Q: A tryptophan on one of the target's helices lies beside a patch of aromatic strand residues, facing the binder's CDR3 loop. The target is an archaeal DUF2958 domain-containing protein, and the binder is a nanobody, numbered sequentially along its chain.

Target: MSRKFCDLSSKDLALLPALTFDHSCIGQEIIFMHLYNKKGMNWYLAEYGPISKRFFGFFENKTDGLTSGQCRYEEILAWAKKGPDWEPLIDESWRPVAAGEIPILVEYIKLMILQPDLT

Starting nanobody: QVQLQQSGGGLVQAGGSLRLSCAASGRLFSLFNTGWFRQAPGKEREFVGGITWRSGRTTYADSVRGRFTISRDDAKATVYLQMNSLKPEDTAVYYCATGPGFFDPDGSWFPDIWGQGTQVTVSS

Backbone model:
Amino acid sequence: MSRKFCDLSSKDLALLPALTFDHSCIGQEIIFMHLYNKKGMNWYLAEYGPISKRFFGFFENKTDGLTSGQCRYEEILAWAKKGPDWEPLIDESWRPVAAGEIPILVEYIKLMILQPDLT
Amino acid sequence: QVQLQQSGGGLVQAGGSLRLSCAASGRLFSLFNTGWFRQAPGKEREFVGGITWRSGRTTYADSVRGRFTISRDDAKATVYLQMNSLKPEDTAVYYCATGPGFFDPDGSWFPDIWGQGTQVTVSS
Repeated sequence: MSRKFCDLSSKDLALLPALTFDHSCIGQEIIFMHLYNKKGMNWYLAEYGPISKRFFGFFENKTDGLTSGQCRYEEILAWAKKGPDWEPLIDESWRPVAAGEIPILVEYIKLMILQPDLT
Repeated sequence: QVQLQQSGGGLVQAGGSLRLSCAASGRLFSLFNTGWFRQAPGKEREFVGGITWRSGRTTYADSVRGRFTISRDDAKATVYLQMNSLKPEDTAVYYCATGPGFFDPDGSWFPDIWGQGTQVTVSS
């Protein structure tokens, strides 16, 4: 039984800790929620700010790769407009786990650590 | 955080060419997707095109397809917009933007990191 992202309540969202601004230990960040769709998009969500309505997490598809940072609740919600196969669904089997223990995220985290600070 | 500095705009005659640059400072730019947007006077900001960091896949609005080309140089932390066959309707302030999230030219991507804008004016 897979609920749609749009059906999440404020109680569901309150299970994610608030947004933070220091992610120097990104591999230890707990991923509390995994969303997916039939088009192969994956959202790995760690934090949620209920006032700003923003998540912090990792955003992956096989074609374009991974990115990490904040994204808006409305940004995720909007994917359903592309059609039913694009609708973000809640992974009901998901159990919280550190980002560094998720294989697809480990390789991306290694790349993040290697990036220079461009001044 | 990432900061973006734009350059390369100006005045050009119809049919001419310009190259815009979007240079980044900070960390993680090489792992973000980058898009170009433009805003003409009295109009809403519109997507022009973009490039993904991993595959380098480019996407363009229909109005510029075939005339504009996006490229990136990771060594210089810079993304370029090459504009050829310019028309007066290309006149606008052009912005580069970058950030996390899924890249979608149809309006589902809401990047938070923006360049300062550069004016492009095409006269005929």

What are the comparisons based on?

A: Structures and binding outcomes alike are computed predictions, not measurements.

Q: Explain what changing the binder's aspartate 104 to glutamine and aspartate 106 to isoleucine does to binding.

A: It greatly impairs predicted binding. Both CDR3 aspartates form salt bridges with the target's Lys82, and Asp104 also rests on its Trp79. Neither replacement is charged, which may explain why the variant has no reliable pose.

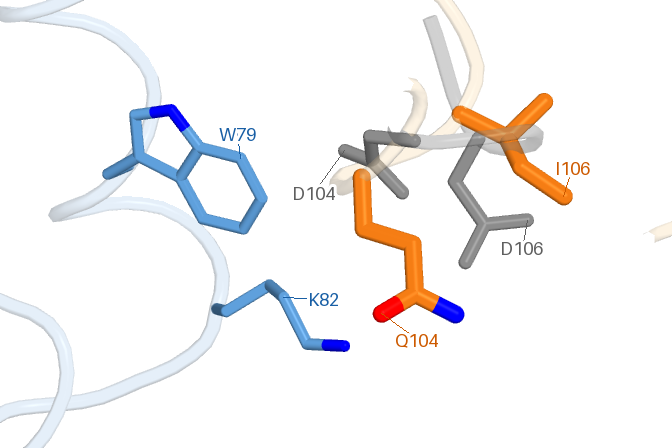
Aspartate 104 to glutamine and aspartate 106 to isoleucine near the target's Trp79 and Lys82, with old side chains gray, new ones orange and target residues blue. In every panel, a dashed line is a polar contact in that particular model; some don't hold up in repeat predictions, and the text doesn't count them.

Q: Is the variant with arginine 57 to lysine and phenylalanine 102 to leucine going to bind worse?

A: Yes, far worse in the prediction, with no dependable pose. The binder's Arg57 pairs with the target's Asp64, while Phe102 nestles among the target's Met41, Trp43, Phe59, Glu60, Asn61 and Trp79. Lysine keeps the charge, but leucine may fill that aromatic pocket poorly. The two effects cannot be separated.

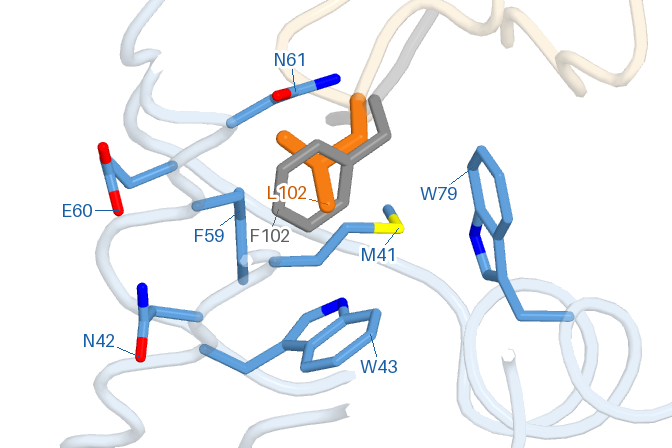
Phenylalanine 102 to leucine among the target's Trp43, Phe59 and Trp79.

Q: Is this binder improved by glycine 26 to arginine with phenylalanine 102 to tyrosine?

A: It appears not; predicted binding worsens sharply and the pose becomes uncertain. Gly26, in CDR1, makes a backbone hydrogen bond with the target's Leu118. A bulky arginine could disturb it, or tyrosine's hydroxyl could crowd the aromatic pocket.

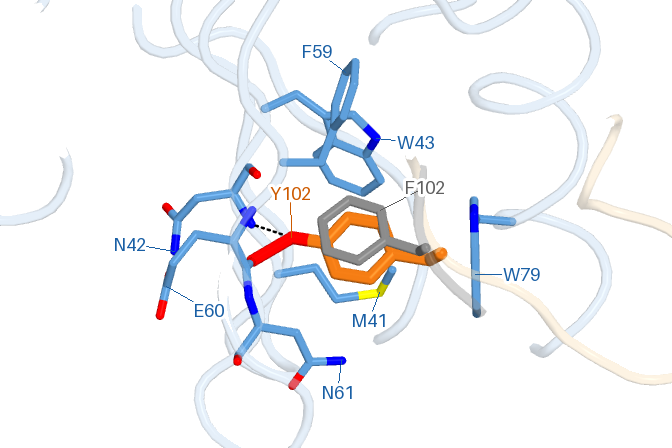
Phenylalanine 102 to tyrosine beside the target's Met41, Trp43 and Trp79.

Q: Weaker or stronger: the binder with tryptophan 53 to arginine and proline 100 to leucine?

A: Much weaker, as modelled, with no convincing pose. Trp53, in CDR2, touches the target's Leu66, Tyr108 and Leu111, and Pro100 lies against the target's Phe59, Ser68 and Gly69. The variant gives up both an aromatic surface and a backbone constraint, so either could be responsible.

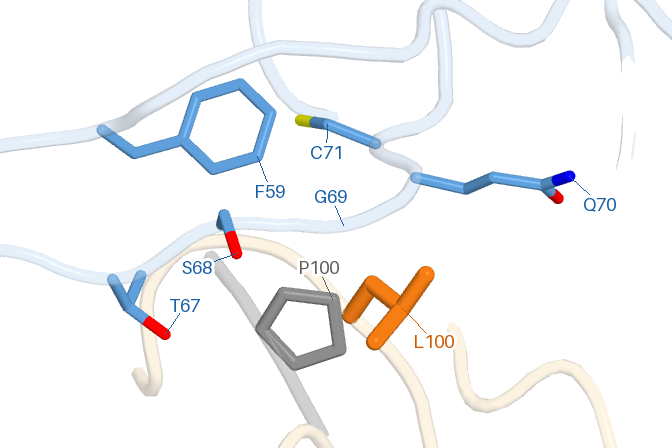
Proline 100 to leucine near the target's Phe59, Ser68 and Gly69.

Q: Describe the change in predicted affinity from aspartate 106 to leucine alone.

A: Predicted affinity falls steeply. Leucine only grazes the target's Lys82, and the binder's Arg27 loses a hydrogen bond to the target's Met112 backbone. Together with the earlier isoleucine variant, this suggests that the salt bridge matters.

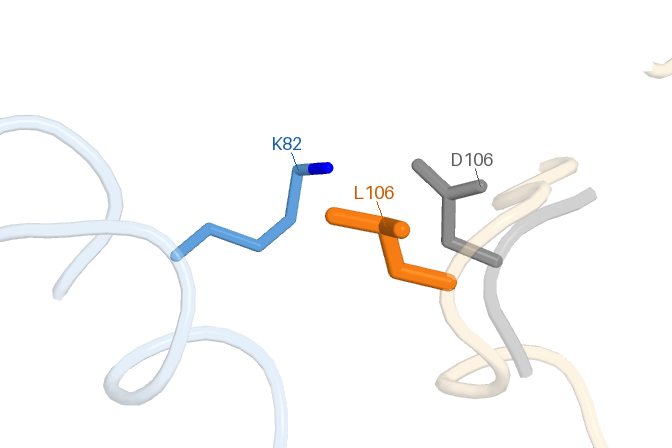
Aspartate 106 to leucine opposite the target's Lys82.

Q: Explain what serine 55 to arginine with serine 108 to glutamate does.

A: It severely impairs predicted binding. Both binder serines barely reach the target. Arg55 now hydrogen-bonds to the target's Thr63 backbone and Glu108 meets the target's Ala78, while the binder's Arg27 leaves the target's Asp117. These contacts do not explain so large a loss.

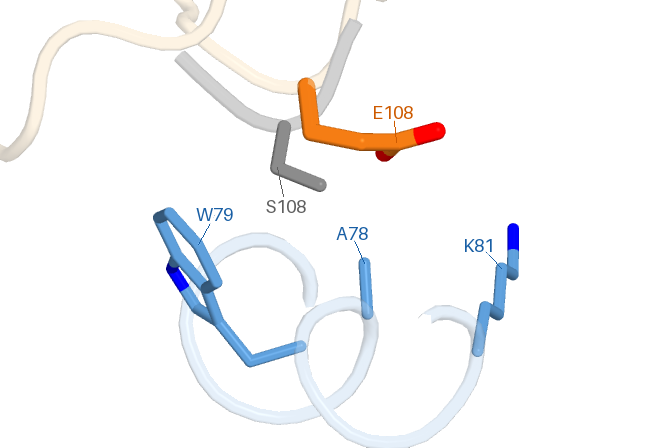
Serine 108 to glutamate near the target's Ala78, Trp79 and Lys81.

Q: Will glycine 26 to phenylalanine with leucine 31 to valine make it bind worse?

A: Yes, it is predicted to bind worse. Phe26 trades the backbone bond with the target's Leu118 for contact with Gln115. Val31 lets go of Gln115 but keeps the target's Tyr108, Leu111 and Met112, adding a backbone bond to Tyr108. The binder's Leu28 and Phe32 reach the target's Leu118, but Arg27 loses its hold on Met112 and Asp117. This CDR1 rearrangement seems unfavorable overall.

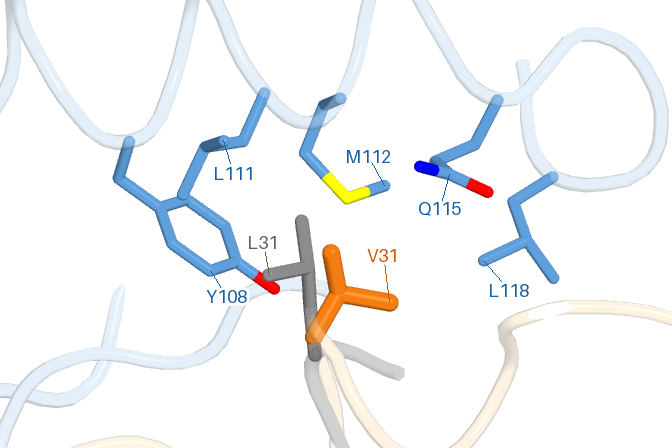
Leucine 31 to valine against the target's Tyr108, Leu111 and Met112.

Q: Is the binder improved by glycine 26 to valine alone?

A: It appears not; computed binding worsens. Val26 touches the target's Asp117 instead of bonding to Leu118, which the binder's Leu31 now reaches. Arg27 loses the same contacts as before, and Asp104 loses its salt bridge to the target's Lys82. Every variant with a side chain at 26 has fared worse, suggesting that the loop benefits from glycine's small size or flexibility.

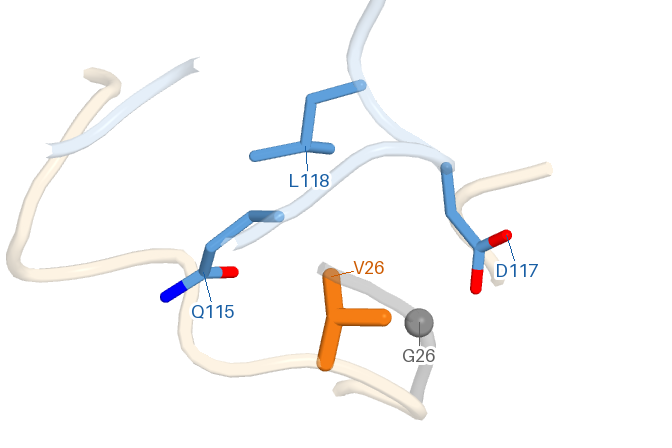
Glycine 26 to valine near the target's Gln115, Asp117 and Leu118, with the old binder laid onto the new pose.

Q: Weaker or stronger: tryptophan 53 to arginine by itself?

A: Stronger, in the prediction, and it replaces the starting design as the current lead. Arg53 keeps the hydrogen bond to the target's Leu66 backbone and the contact with Tyr108, and lies against Thr67 instead of Leu66 and Leu111. The binder's Arg54 gains a bond to the target's Lys62 backbone. A flexible, polar side chain may suit this edge better, which points to leucine 100 as the problem in the earlier pair.

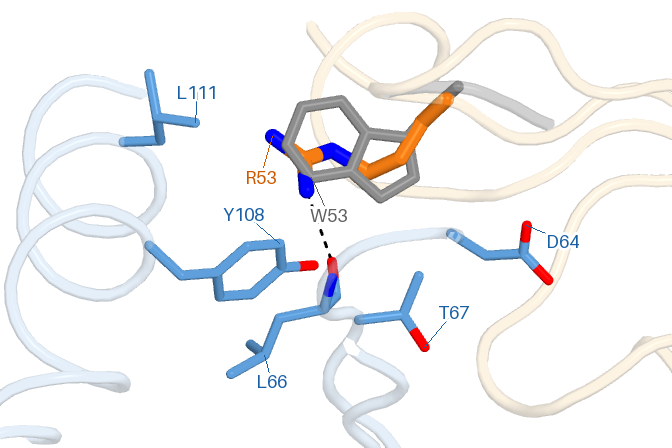
Tryptophan 53 to arginine beside the target's Leu66, Thr67 and Tyr108.

Q: Describe the effect on predicted affinity of arginine 27 to serine with phenylalanine 110 to aspartate.

A: Predicted affinity falls far below the current lead's, and no pose is trustworthy. Arg27 contacts the target's Gln115 and Pro116, and Phe110 covers the target's Arg72, Glu74 and Glu75. Serine has less reach and aspartate may be repelled by the glutamates; either could contribute.

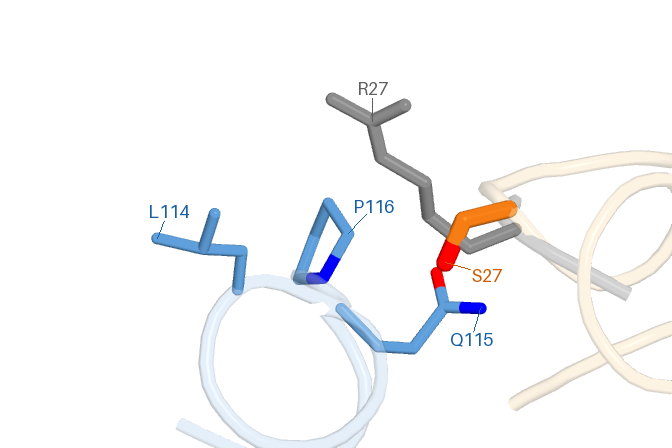
Arginine 27 to serine near the target's Gln115 and Pro116, with the variant laid onto the earlier design's pose.

Q: Explain what the binder's arginine 54 to leucine and arginine 57 to serine do together.

A: They enhance predicted binding, and both join Arg53 in the current lead. Arg54's contacts with the target's Lys62 and Gly65 vanish, and Leu54 makes no consistent replacement. Ser57 hydrogen-bonds to the target's Asp64 in place of the salt bridge, while the binder's Asp104 slips off the target's Trp79. The contacts do not explain the gain, though less positive charge crowded into CDR2 might.

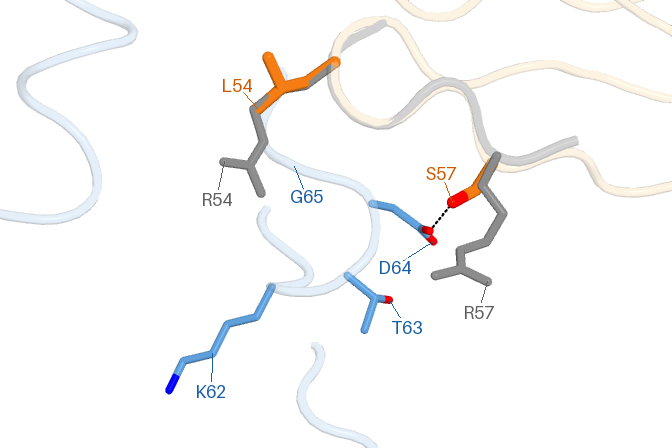
Arginine 54 to leucine and arginine 57 to serine along the target's Lys62 to Gly65.

Q: Is the phenylalanine 102 to serine variant going to bind worse?

A: Yes, it is expected to bind far worse, and its pose is unresolved. Serine would leave the pocket around the target's Trp43, Phe59 and Trp79 largely empty. This single change shows the ring's predicted importance more directly than the earlier pairs.

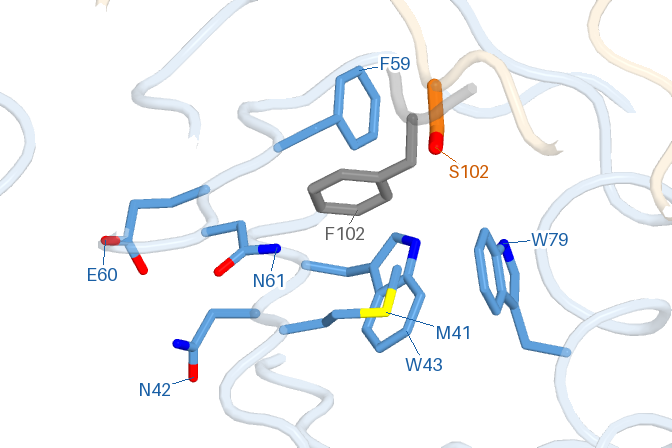
Phenylalanine 102 to serine near the target's Trp43, Phe59 and Trp79, with the variant laid onto the earlier design's pose.

Q: Is the current lead improved by leucine 31 to asparagine?

A: It appears not; modelled binding worsens greatly. Leu31 sits against the target's Tyr108, Leu111, Met112 and Leu118, whereas Asn31 only skims the surface and loses the backbone bond to Tyr108. CDR2 gains contacts with the target's Asp64 and Leu66, but the binder's Arg53 and Arg27 lose some of theirs. A polar amide probably suits this hydrophobic patch poorly.

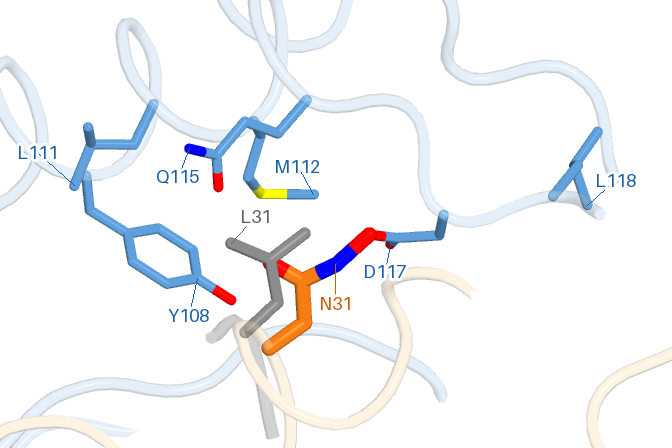
Leucine 31 to asparagine facing the target's Tyr108, Leu111, Met112 and Leu118.

Q: Weaker or stronger: proline 100 to lysine with serine 108 to isoleucine?

A: Much weaker, by prediction, with no credible pose. The binder's Ser108 only brushes the target's Glu75 and Ala78, while Pro100 fits against Phe59, Ser68 and Gly69. Losing proline's compact ring is a plausible cause, as with leucine, but added bulk at 108 may also hurt.

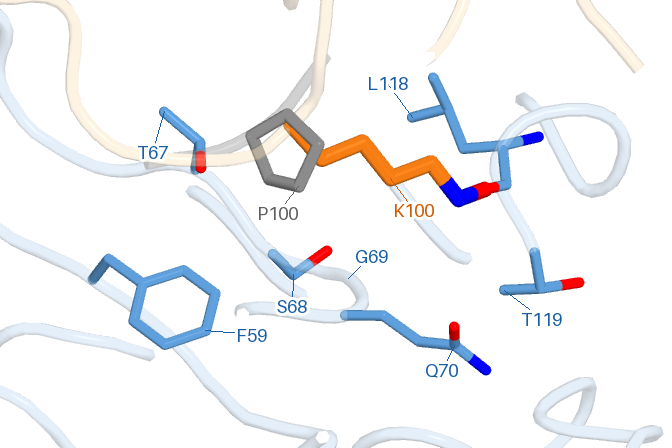
Proline 100 to lysine near the target's Phe59, Ser68 and Gly69.

Q: Describe the change in predicted affinity from glycine 101 to tyrosine.

A: Predicted affinity drops sharply. Gly101's backbone bonds to the target's Thr67. Tyrosine instead hydrogen-bonds to the target's Trp43, Trp79 and Glu75 and touches Phe59 and Cys71. The pose shifts, and the binder's Arg27, Ser30 and Leu31 lose contacts, so making room for the ring seems to unseat CDR1.

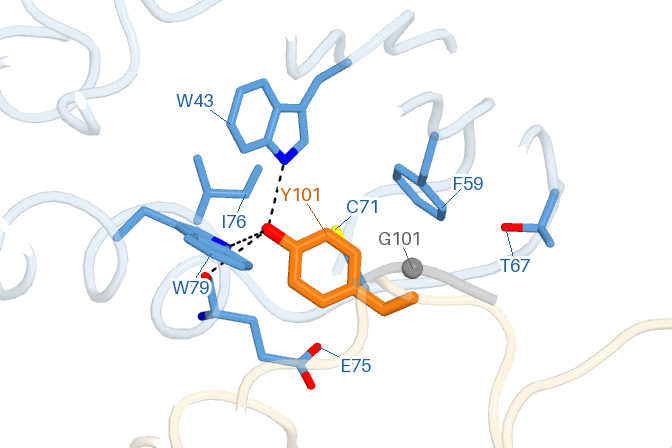
Glycine 101 to tyrosine among the target's Trp43, Phe59, Glu75 and Trp79.

Q: Which design comes out best overall?

A: The one with tryptophan 53 to arginine, arginine 54 to leucine and arginine 57 to serine. It is predicted to bind better than the start, with a confidently modelled interface.

Final nanobody: QVQLQQSGGGLVQAGGSLRLSCAASGRLFSLFNTGWFRQAPGKEREFVGGITRLSGSTTYADSVRGRFTISRDDAKATVYLQMNSLKPEDTAVYYCATGPGFFDPDGSWFPDIWGQGTQVTVSS

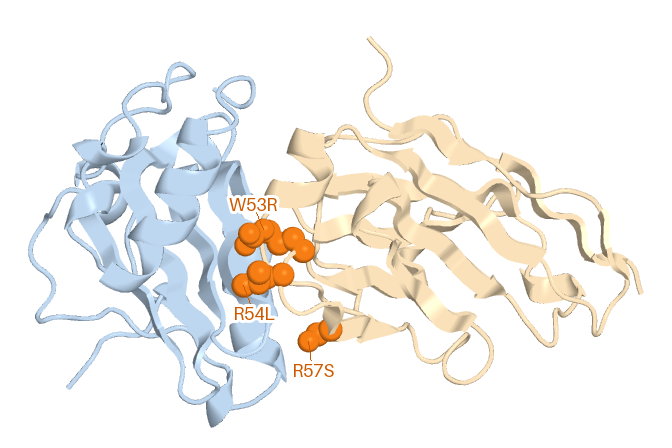
The final complex, with the target pale blue, the binder pale orange and side chains that differ from the start as orange spheres.

Q: What does this target want from a binder?

A: The predictions favor a CDR3 with compact Pro100 and Gly101, followed by Phe102 in the pocket lined by the target's Trp43, Phe59 and Trp79. They favor an acid at 106 for the target's Lys82. Asp104 also pairs with that lysine and Phe110 covers the target's Arg72, Glu74 and Glu75, though neither is tested alone.

In CDR1, they favor glycine at 26 and a hydrophobic leucine at 31 against the target's Tyr108, Leu111 and Met112, with Arg27 reaching the target's tail. CDR2 offers room for improvement, through arginine at 53 and the pairing of Leu54 with Ser57.

They argue against bulk at 26 or 101, replacing Pro100 or Phe102, a polar residue at 31 and a hydrophobic one at 106. New contacts are no guarantee of a gain when existing ones are displaced.